Designing a minibinder against a ricin B lectin domain-containing protein

The target is a ricin B lectin domain-containing protein from Polyporaceae.

Target sequence: MKTFFAVLATALTAASYVEAAIPNNTPLHINSHLDSGLALTLANNVPTAFLLVDSPGSSTPSDLSLFNLTAGEQYGQIFHDDLCITANGVTPGNALVVDTCSDDPAQLWWMAESRLTIQNADNNCITLCDEALRAVVLLEACNITIADRQEWKTFVAITRPDL

Starting binder sequence: MSLAAIALRLAREFDLTDPEVGARIRAALEELAEEHGVDLSSAEGFSRIYRVAEENAEDFLARVRR

Modelled complex:
């Protein structure tokens, strides 16, 4: 009697999983859902650089559109090398920059496959404001009326051979 | 002027992916930090310096354009 119910309960628990998780420790391109030719990109590989959009993998001499998540789909940092995407405060209307990774809450973001936004604790979202190469991205209130500008998709980056 | 407006102006005037432009922006922030007693090596200082730049936006932009 107990053994049949235990097996059934285990099967039901497994069925409650969301789809494939965004991995940690894996280089990703983070592309606008509105325009997959626009990926989150560091303007330069130094602290203080603005976060912008550019063609994924187009930067030279290194790919400045590669990001890792420290905690996968958990609340965590989004980083390239030792540089973390950072809000200047958590208020809307600010540009986004990178800074040396630290325990600053302005470096904490939440992204998941079931939630396409990249958002902070105050419900502010990384937002595509101009659909143009090298346009800066901004922090804006998460808002369903502009959700397509606040939706991002991750792709595991494949290193281009001999390029 | 907000940091967003500053960033949008810089993006119209410069190629922000140019390492020389990035170096000029960083140098301008370092100059302001020194003048305002801001420690850029801390998270608090990093956040404060952009507020200083917002409050002194034309001076900041002039330093970048130099």
């Amino acid at each position: 009697m107990k053994t049949f119910f235990a097996v059934l309960a285990t099967a039901l628990t497994a069925a409650s999983y969301v789809e494939a998780a965004i991995p940690n420790n894996t280089p990703l391109h983070i592309n606008s859902h509105l325009d997959s030719g626009l990926a989150l990109t560091l303007a330069n590989n130094v602290p203080t650089a603005f976060l912008l959009v550019d063609s994924p993998g187009s930067s030279t001499p290194s790919d400045l559109s590669l990001f890792n998540l420290t905690a996968g789909e958990q609340y965590g940092q989004i980083f390239h090398d030792d540089l973390c995407i950072t809000a200047n405060g958590v208020t809307p209307g600010n540009a986004l920059v990178v800074d040396t990774c630290s325990d600053d809450p302005a470096q904490l973001w939440w992204m998941a496959e079931s939630r396409l936004t990249i958002q902070n604790a105050d419900n502010n979202c990384i937002t595509l404001c101009d659909e143009a190469l090298r346009a800066v991205v901004l922090l804006e209130a998460c808002n369903i009326t502009i959700a397509d500008r606040q939706e991002w998709k991750t792709f595991v980056a494949i290193t281009r051979p001999d390029l | 002027m907000s940091l967003a407006a500053i960033a949008l102006r810089l993006a119209r005037e410069f190629d922000l992916t140019d390492p020389e432009v990035g170096a000029r922006i960083r140098a301008a922030l370092e100059e302001l930090a020194e003048e305002h007693g801001v420690d850029l090596s801390s998270a608090e200082g990093f956040s404060r310096i952009y507020r200083v730049a917002e409050e002194n936006a034309e001076d900041f932009l002039a330093r970048v354009r130099r």

Every structure and binding outcome here is a computed prediction, and none has been measured.

1. With the swaps Ala4Arg, Asp18Glu and Ala43Leu, the binder is predicted to bind far worse than the starting design. Originally, its Ala4 in helix 1 rests against target Asn94, its loop residue Asp18 grazes target Asn44, and its Ala43 in helix 3 has no lasting contact. Afterwards, no reliable binding arrangement emerges. A long arginine might crowd the site alanine occupies, but the swaps cannot be judged separately. The starting design remains the incumbent, the best so far.

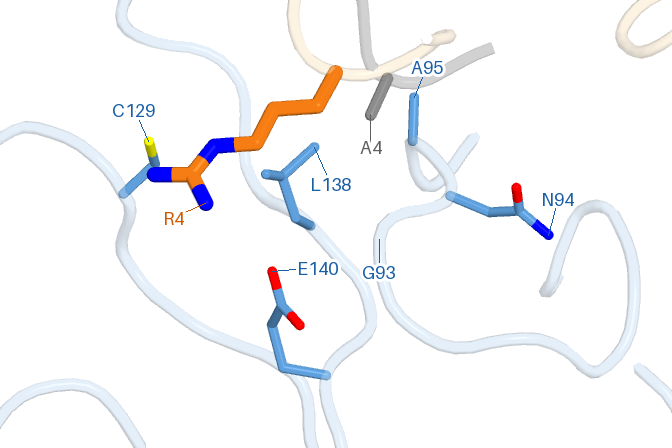
Ala4Arg near target Asn94, Ala95 and Leu138, with the old side chain in gray, the new one in orange and target residues in blue. In every panel, a dashed line is a polar contact in that particular model; the text follows the consensus of the predictions, so the two can differ.

2. Arg9Glu, Leu29Lys and Ala57Ser give a binder predicted to be far looser than the incumbent. Of the original residues, only Leu29 in helix 2 steadily touches the target, at Thr48. The variant cannot be placed with confidence. Putting a charge into that contact is a plausible cause, though this design does not isolate it. All three swaps are dropped.

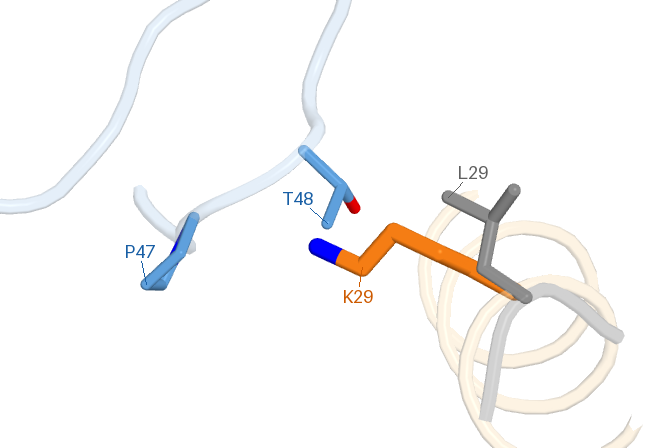
Leu29Lys beside target Pro47 and Thr48, with the variant laid onto the earlier design's pose.

3. Phe46Tyr is predicted to enhance affinity. In helix 3, the phenylalanine lies against target Thr48, and tyrosine keeps that contact while also reaching target Pro47. Aromatic rings often sit well against proline, and the added hydroxyl may suit a partly exposed position. This design becomes the incumbent.

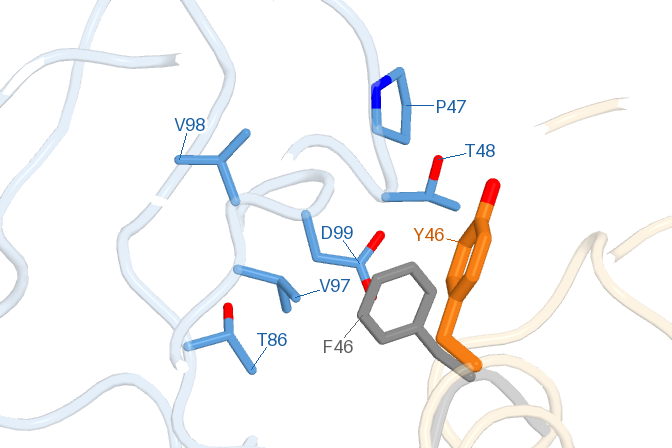
Phe46Tyr with target Pro47, Thr48, Val97 and Asp99.

4. With Tyr46Lys, modelled binding holds about steady. Lysine gives up target Pro47 and Thr48 and only brushes target Asp99 and Thr100, while binder Tyr50 also loses its contact with Thr48. A positive charge near Asp99 might compensate, although no salt bridge appears. The position seems not to require a ring, but the incumbent keeps Tyr46.

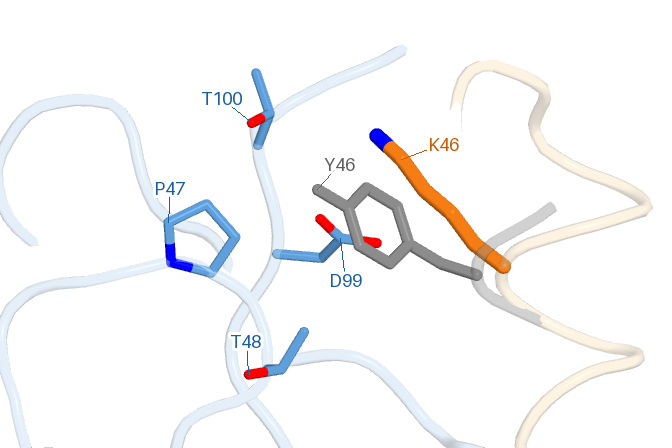
Tyr46Lys with target Pro47, Thr48, Asp99 and Thr100.

5. Consider Leu29Tyr, which greatly helps predicted binding. This helix 2 position contacts target Thr48 both before and after, and binder Tyr50 gains a contact with target Asp99. The broad ring may cover the threonine better and help seat the neighboring helix, an inference because position 29 itself gains no new partner. The new incumbent carries both Tyr29 and Tyr46.

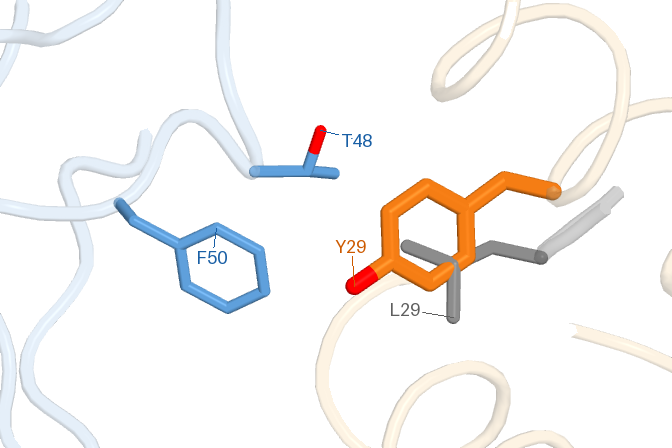
Leu29Tyr beside target Thr48 and Phe50.

6. As for Tyr29Lys, the binder ends up with far worse predicted binding. Where the tyrosine lay against target Thr48, lysine leaves no dependable model of the complex. This isolates the residue suspected in design 2. Leucine and tyrosine both offer substantial nonpolar surface, which a flexible, charged chain probably cannot replace here. Tyr29 stays.

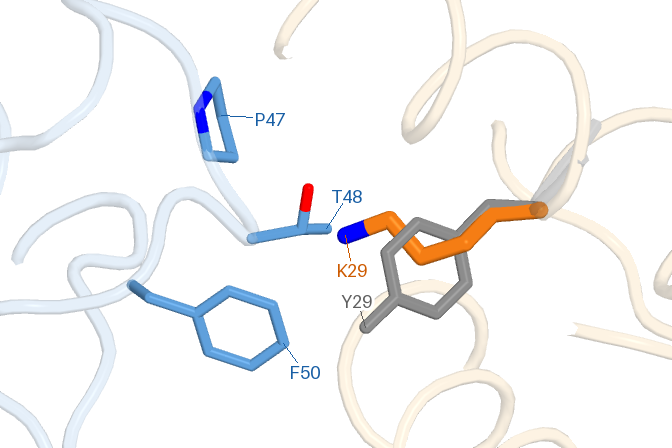
Tyr29Lys near target Pro47, Thr48 and Phe50, with the variant laid onto the earlier design's pose.

7. Leu3Ile likely makes the binder far looser than the incumbent, according to the model. Leu3, in helix 1, nestles against target Phe50, Asn88 and Ala95, whereas the isoleucine variant has no well-defined placement. The two residues are equal in size and similarly hydrophobic, but isoleucine branches closer to the backbone. The site therefore seems sensitive to shape, and leucine is kept.

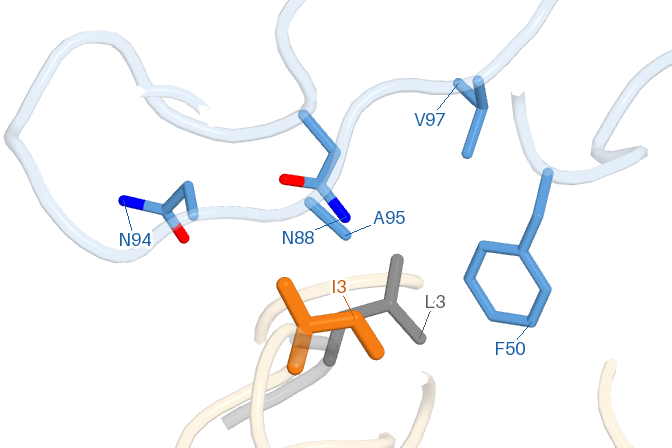
Leu3Ile among target Phe50, Asn88, Ala95 and Val97.

8. Ala7Phe comes out as strongly affinity-reducing in the prediction. One helical turn beyond Leu3, the alanine's methyl group meets target Phe50 and Val136. With phenylalanine, the binder finds no convincing fit. These hydrophobic neighbors suit a nonpolar residue, but the helix probably lies too close to them to admit a ring. Ala7 stays.

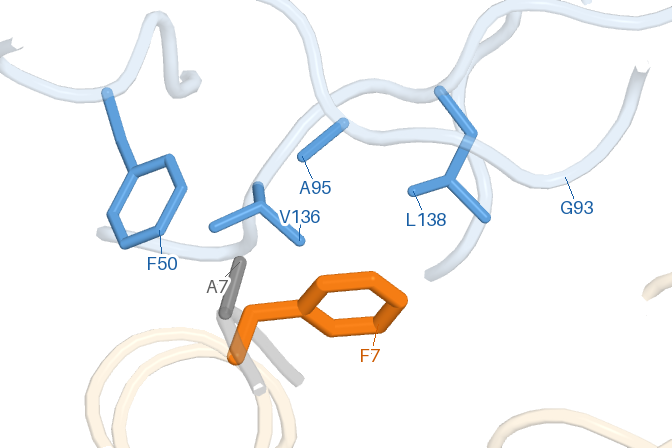
Ala7Phe with target Phe50, Val136 and Leu138.

9. With Leu3Gln, Leu16Met and Arg26His together, modelled binding drops sharply. Before, binder Leu3 occupies its site at target Phe50, loop residue Leu16 contacts target Leu52, and Arg26 in helix 2 contacts target Val46. Now the binder sits differently: Gln3 meets target Phe155, Met16 meets target Thr26, and His26 lies along target Ile158, Thr159 and Arg160, hydrogen bonding to the Thr159 backbone. New contacts evidently need not make a better design. Losing Leu3 is a plausible but unisolated cause, and the incumbent stands.

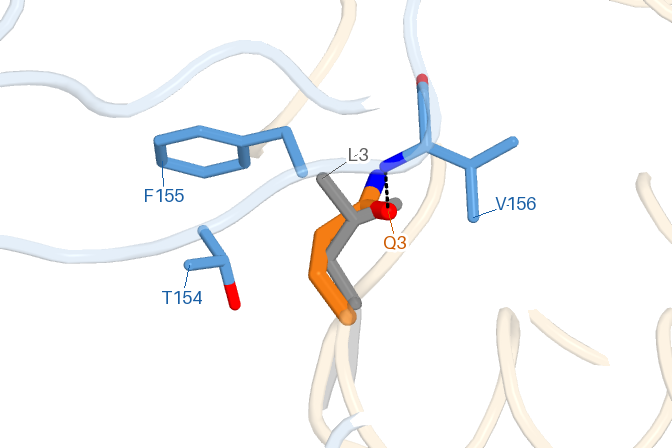
Leu3Gln near target Thr154, Phe155 and Val156, with the old binder laid onto the new pose.

10. Now take Glu34Arg, Ser42Arg and Ala57Ser, which together help predicted binding. They lie in helix 2, a loop and helix 4, respectively, and none has a lasting target contact before or after, so contacts do not explain the gain. The added positive charge might complement the acidic target, or the binder's own fold might benefit. No single swap can be credited, and all three enter the incumbent.

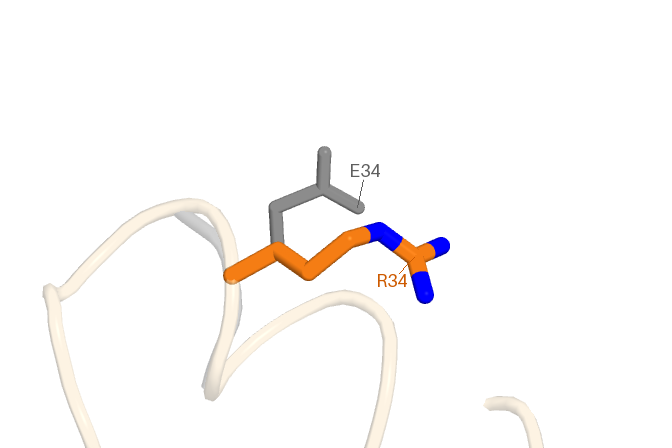
Glu34Arg, with no target residue close enough to be drawn.

11. As for Leu3Lys, Thr17His and Tyr29Thr, the binder is expected to bind far worse. Lys3 loses target Phe50, Asn88 and Ala95, and Thr29 loses target Thr48. In the binder's loop, Thr17 had touched target Leu52 and Arg134; histidine keeps Arg134, contacts target Ala43, and hydrogen bonds to that residue's backbone and to target Asp54. The binder shifts, bringing its Met1, Ala5 and Leu10 onto target Cys129, Leu138 and Phe50, respectively. Meanwhile its Ala4 leaves target Ala95 and Leu138, and its Tyr46 leaves target Pro47. The new interactions apparently cannot repay the lost packing, though His17 is not tested alone. The incumbent is unchanged.

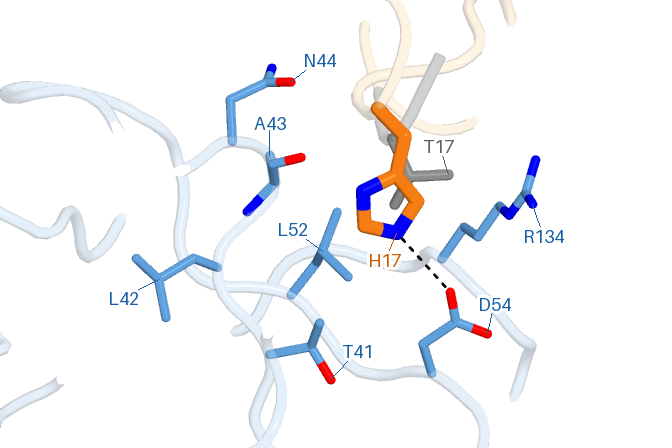
Thr17His with target Ala43, Leu52, Asp54 and Arg134.

12. Tyr46Ile yields a binder predicted to be on par with the incumbent. By now Tyr46 rests on target Pro47 and Asp99, and isoleucine touches target Thr48 instead. Since lysine also roughly matched tyrosine, this position seems able to use different parts of the nearby surface. The earlier gain over phenylalanine thus implies no strict need for a hydroxyl. Tyr46 is retained.

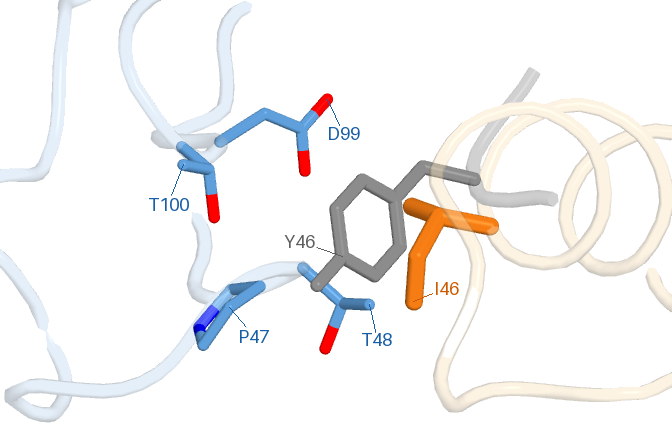
Tyr46Ile with target Pro47, Thr48, Asp99 and Thr100.

13. Glu54His is predicted to reduce affinity severely. In helix 3, Glu54 hydrogen bonds to target Asn88, which binder Leu3 also touches. Histidine loses this bond and lies against target Val90 and Thr91. Glutamate's flexible arm and carboxylate are well suited to accepting a hydrogen bond from asparagine, and the stiffer ring probably cannot reproduce that geometry. Glu54 stays.

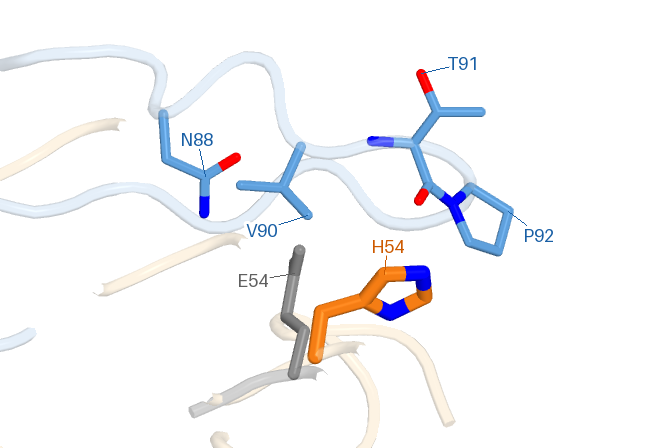
Glu54His with target Asn88, Val90 and Thr91.

14. With Ala7Gly, computed binding falls steeply. The methyl group that met target Phe50 and Val136 is gone, and the binder's position becomes uncertain. Glycine may both leave a gap and loosen helix 1. Read alongside Ala7Phe, this suggests a narrow size window, with a ring too large and no side chain too little. The incumbent keeps alanine.

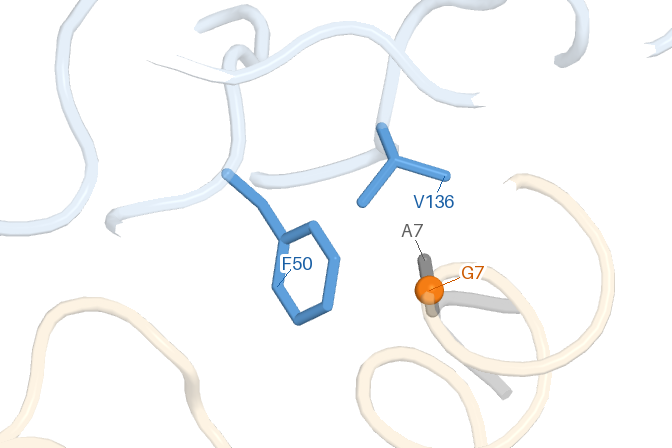
Ala7Gly beside target Phe50 and Val136, with the variant laid onto the earlier design's pose.

15. Consider Leu3Ile again, now on the current incumbent: it badly hurts predicted binding. This time contacts can be read, and isoleucine keeps target Asn88 and Ala95 but misses target Phe50. That supports the inference from design 7 that leucine's shape matters, perhaps because its forked tip reaches the aromatic ring. Leu3 stays.

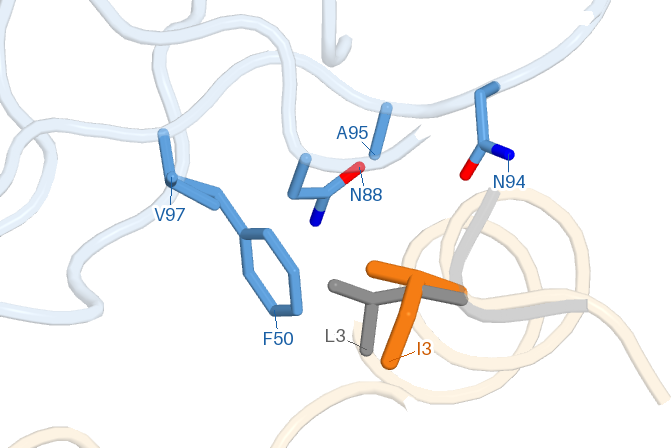
Leu3Ile among target Phe50, Asn88 and Ala95.

16. As for Ala4Met, Leu8Ile and Tyr46Val, the binder ends up far weaker in the prediction. In the incumbent, Ala4 fits against target Asn94, Ala95 and Leu138, Leu8 in helix 1 touches target Val136, and Tyr46 meets target Pro47 and Asp99. The variant gives no trustworthy complex. Since position 46 tolerates isoleucine, suspicion falls more on added bulk at position 4 or altered branching at position 8, but neither is isolated. None of the swaps is kept.

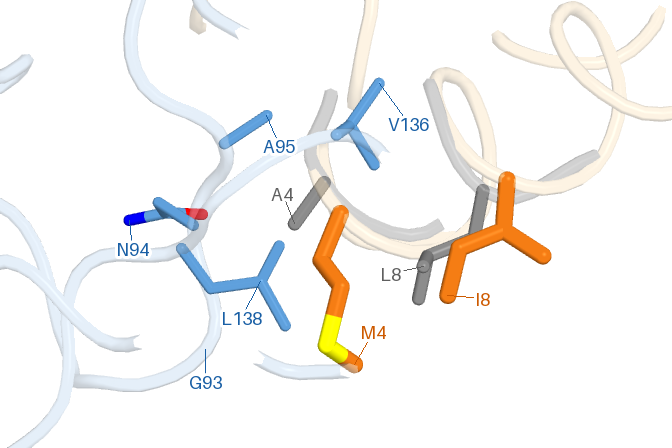
Ala4Met and Leu8Ile with target Asn94, Ala95, Val136 and Leu138.

17. Ala4Gln, Leu8Ser and Arg26Val produce a binder predicted to be far looser than the incumbent, with no clear placement on the target. Glutamine adds length and polarity where alanine met target Asn94, Ala95 and Leu138. Serine removes most of the nonpolar surface that covered target Val136. Arg26 only skimmed target Val46, so the helix 1 swaps seem the likelier causes, without proof for either. The incumbent stands.

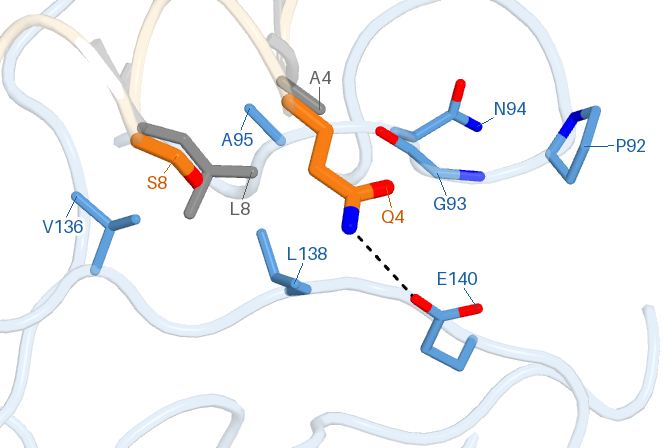
Ala4Gln and Leu8Ser with target Asn94, Ala95, Val136 and Leu138.

18. Ala4Leu is affinity-reducing in the model, though less severely than the combinations that altered this position. Leucine keeps target Ala95 and Leu138 but trades target Asn94 for Gly93. A larger nonpolar residue can apparently be accommodated at a cost, perhaps because it holds helix 1 away from the surface. This agrees with the arginine, methionine and glutamine designs, and Ala4 stays.

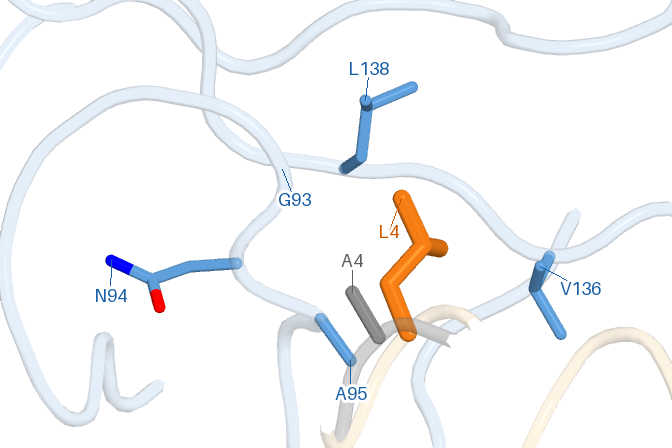
Ala4Leu with target Gly93, Asn94, Ala95 and Leu138.

The best design overall is design 10, which carries Leu29Tyr, Glu34Arg, Ser42Arg, Phe46Tyr and Ala57Ser. It is predicted to bind far better than the starting design, and its interface is modelled with confidence.

Final binder sequence: MSLAAIALRLAREFDLTDPEVGARIRAAYEELAREHGVDLSRAEGYSRIYRVAEENSEDFLARVRR

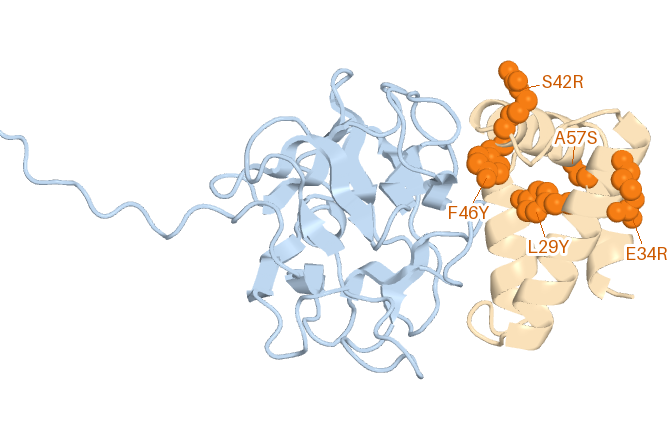
The whole final complex, with the target in pale blue, the binder in pale orange and the side chains that differ from the start as orange spheres.

What does this target want from a binder? The predictions favor a closely fitted, nonpolar face on helix 1. That means leucine at position 3 against target Phe50, Asn88 and Ala95, alanine at position 4 against target Asn94, Ala95 and Leu138, and alanine at position 7 against target Phe50 and Val136. Binder Leu8 also covers Val136. In the following loop, Asp15 forms a salt bridge with target Arg134, Leu16 touches target Leu52, and Thr17 touches both. These last four binder residues are never swapped alone, so their individual importance is less certain.

On helices 2 and 3, the predictions favor tyrosine at position 29 over target Thr48 and glutamate at position 54 to hydrogen bond with target Asn88. Binder Tyr50, never swapped, spans target Thr48, Asn88, Val97 and Asp99 and hydrogen bonds to Asp99. Position 46 is more permissive, with tyrosine preferred to phenylalanine and roughly matched by lysine or isoleucine. Away from the interface, Arg34, Arg42 and Ser57 are favored as a set.

The predictions argue against isoleucine at position 3, added bulk at positions 4 and 7, glycine at 7, lysine at 29 and histidine at 54. Combinations that put a polar or charged residue at position 3 also fare poorly, even when they create new hydrogen bonds elsewhere.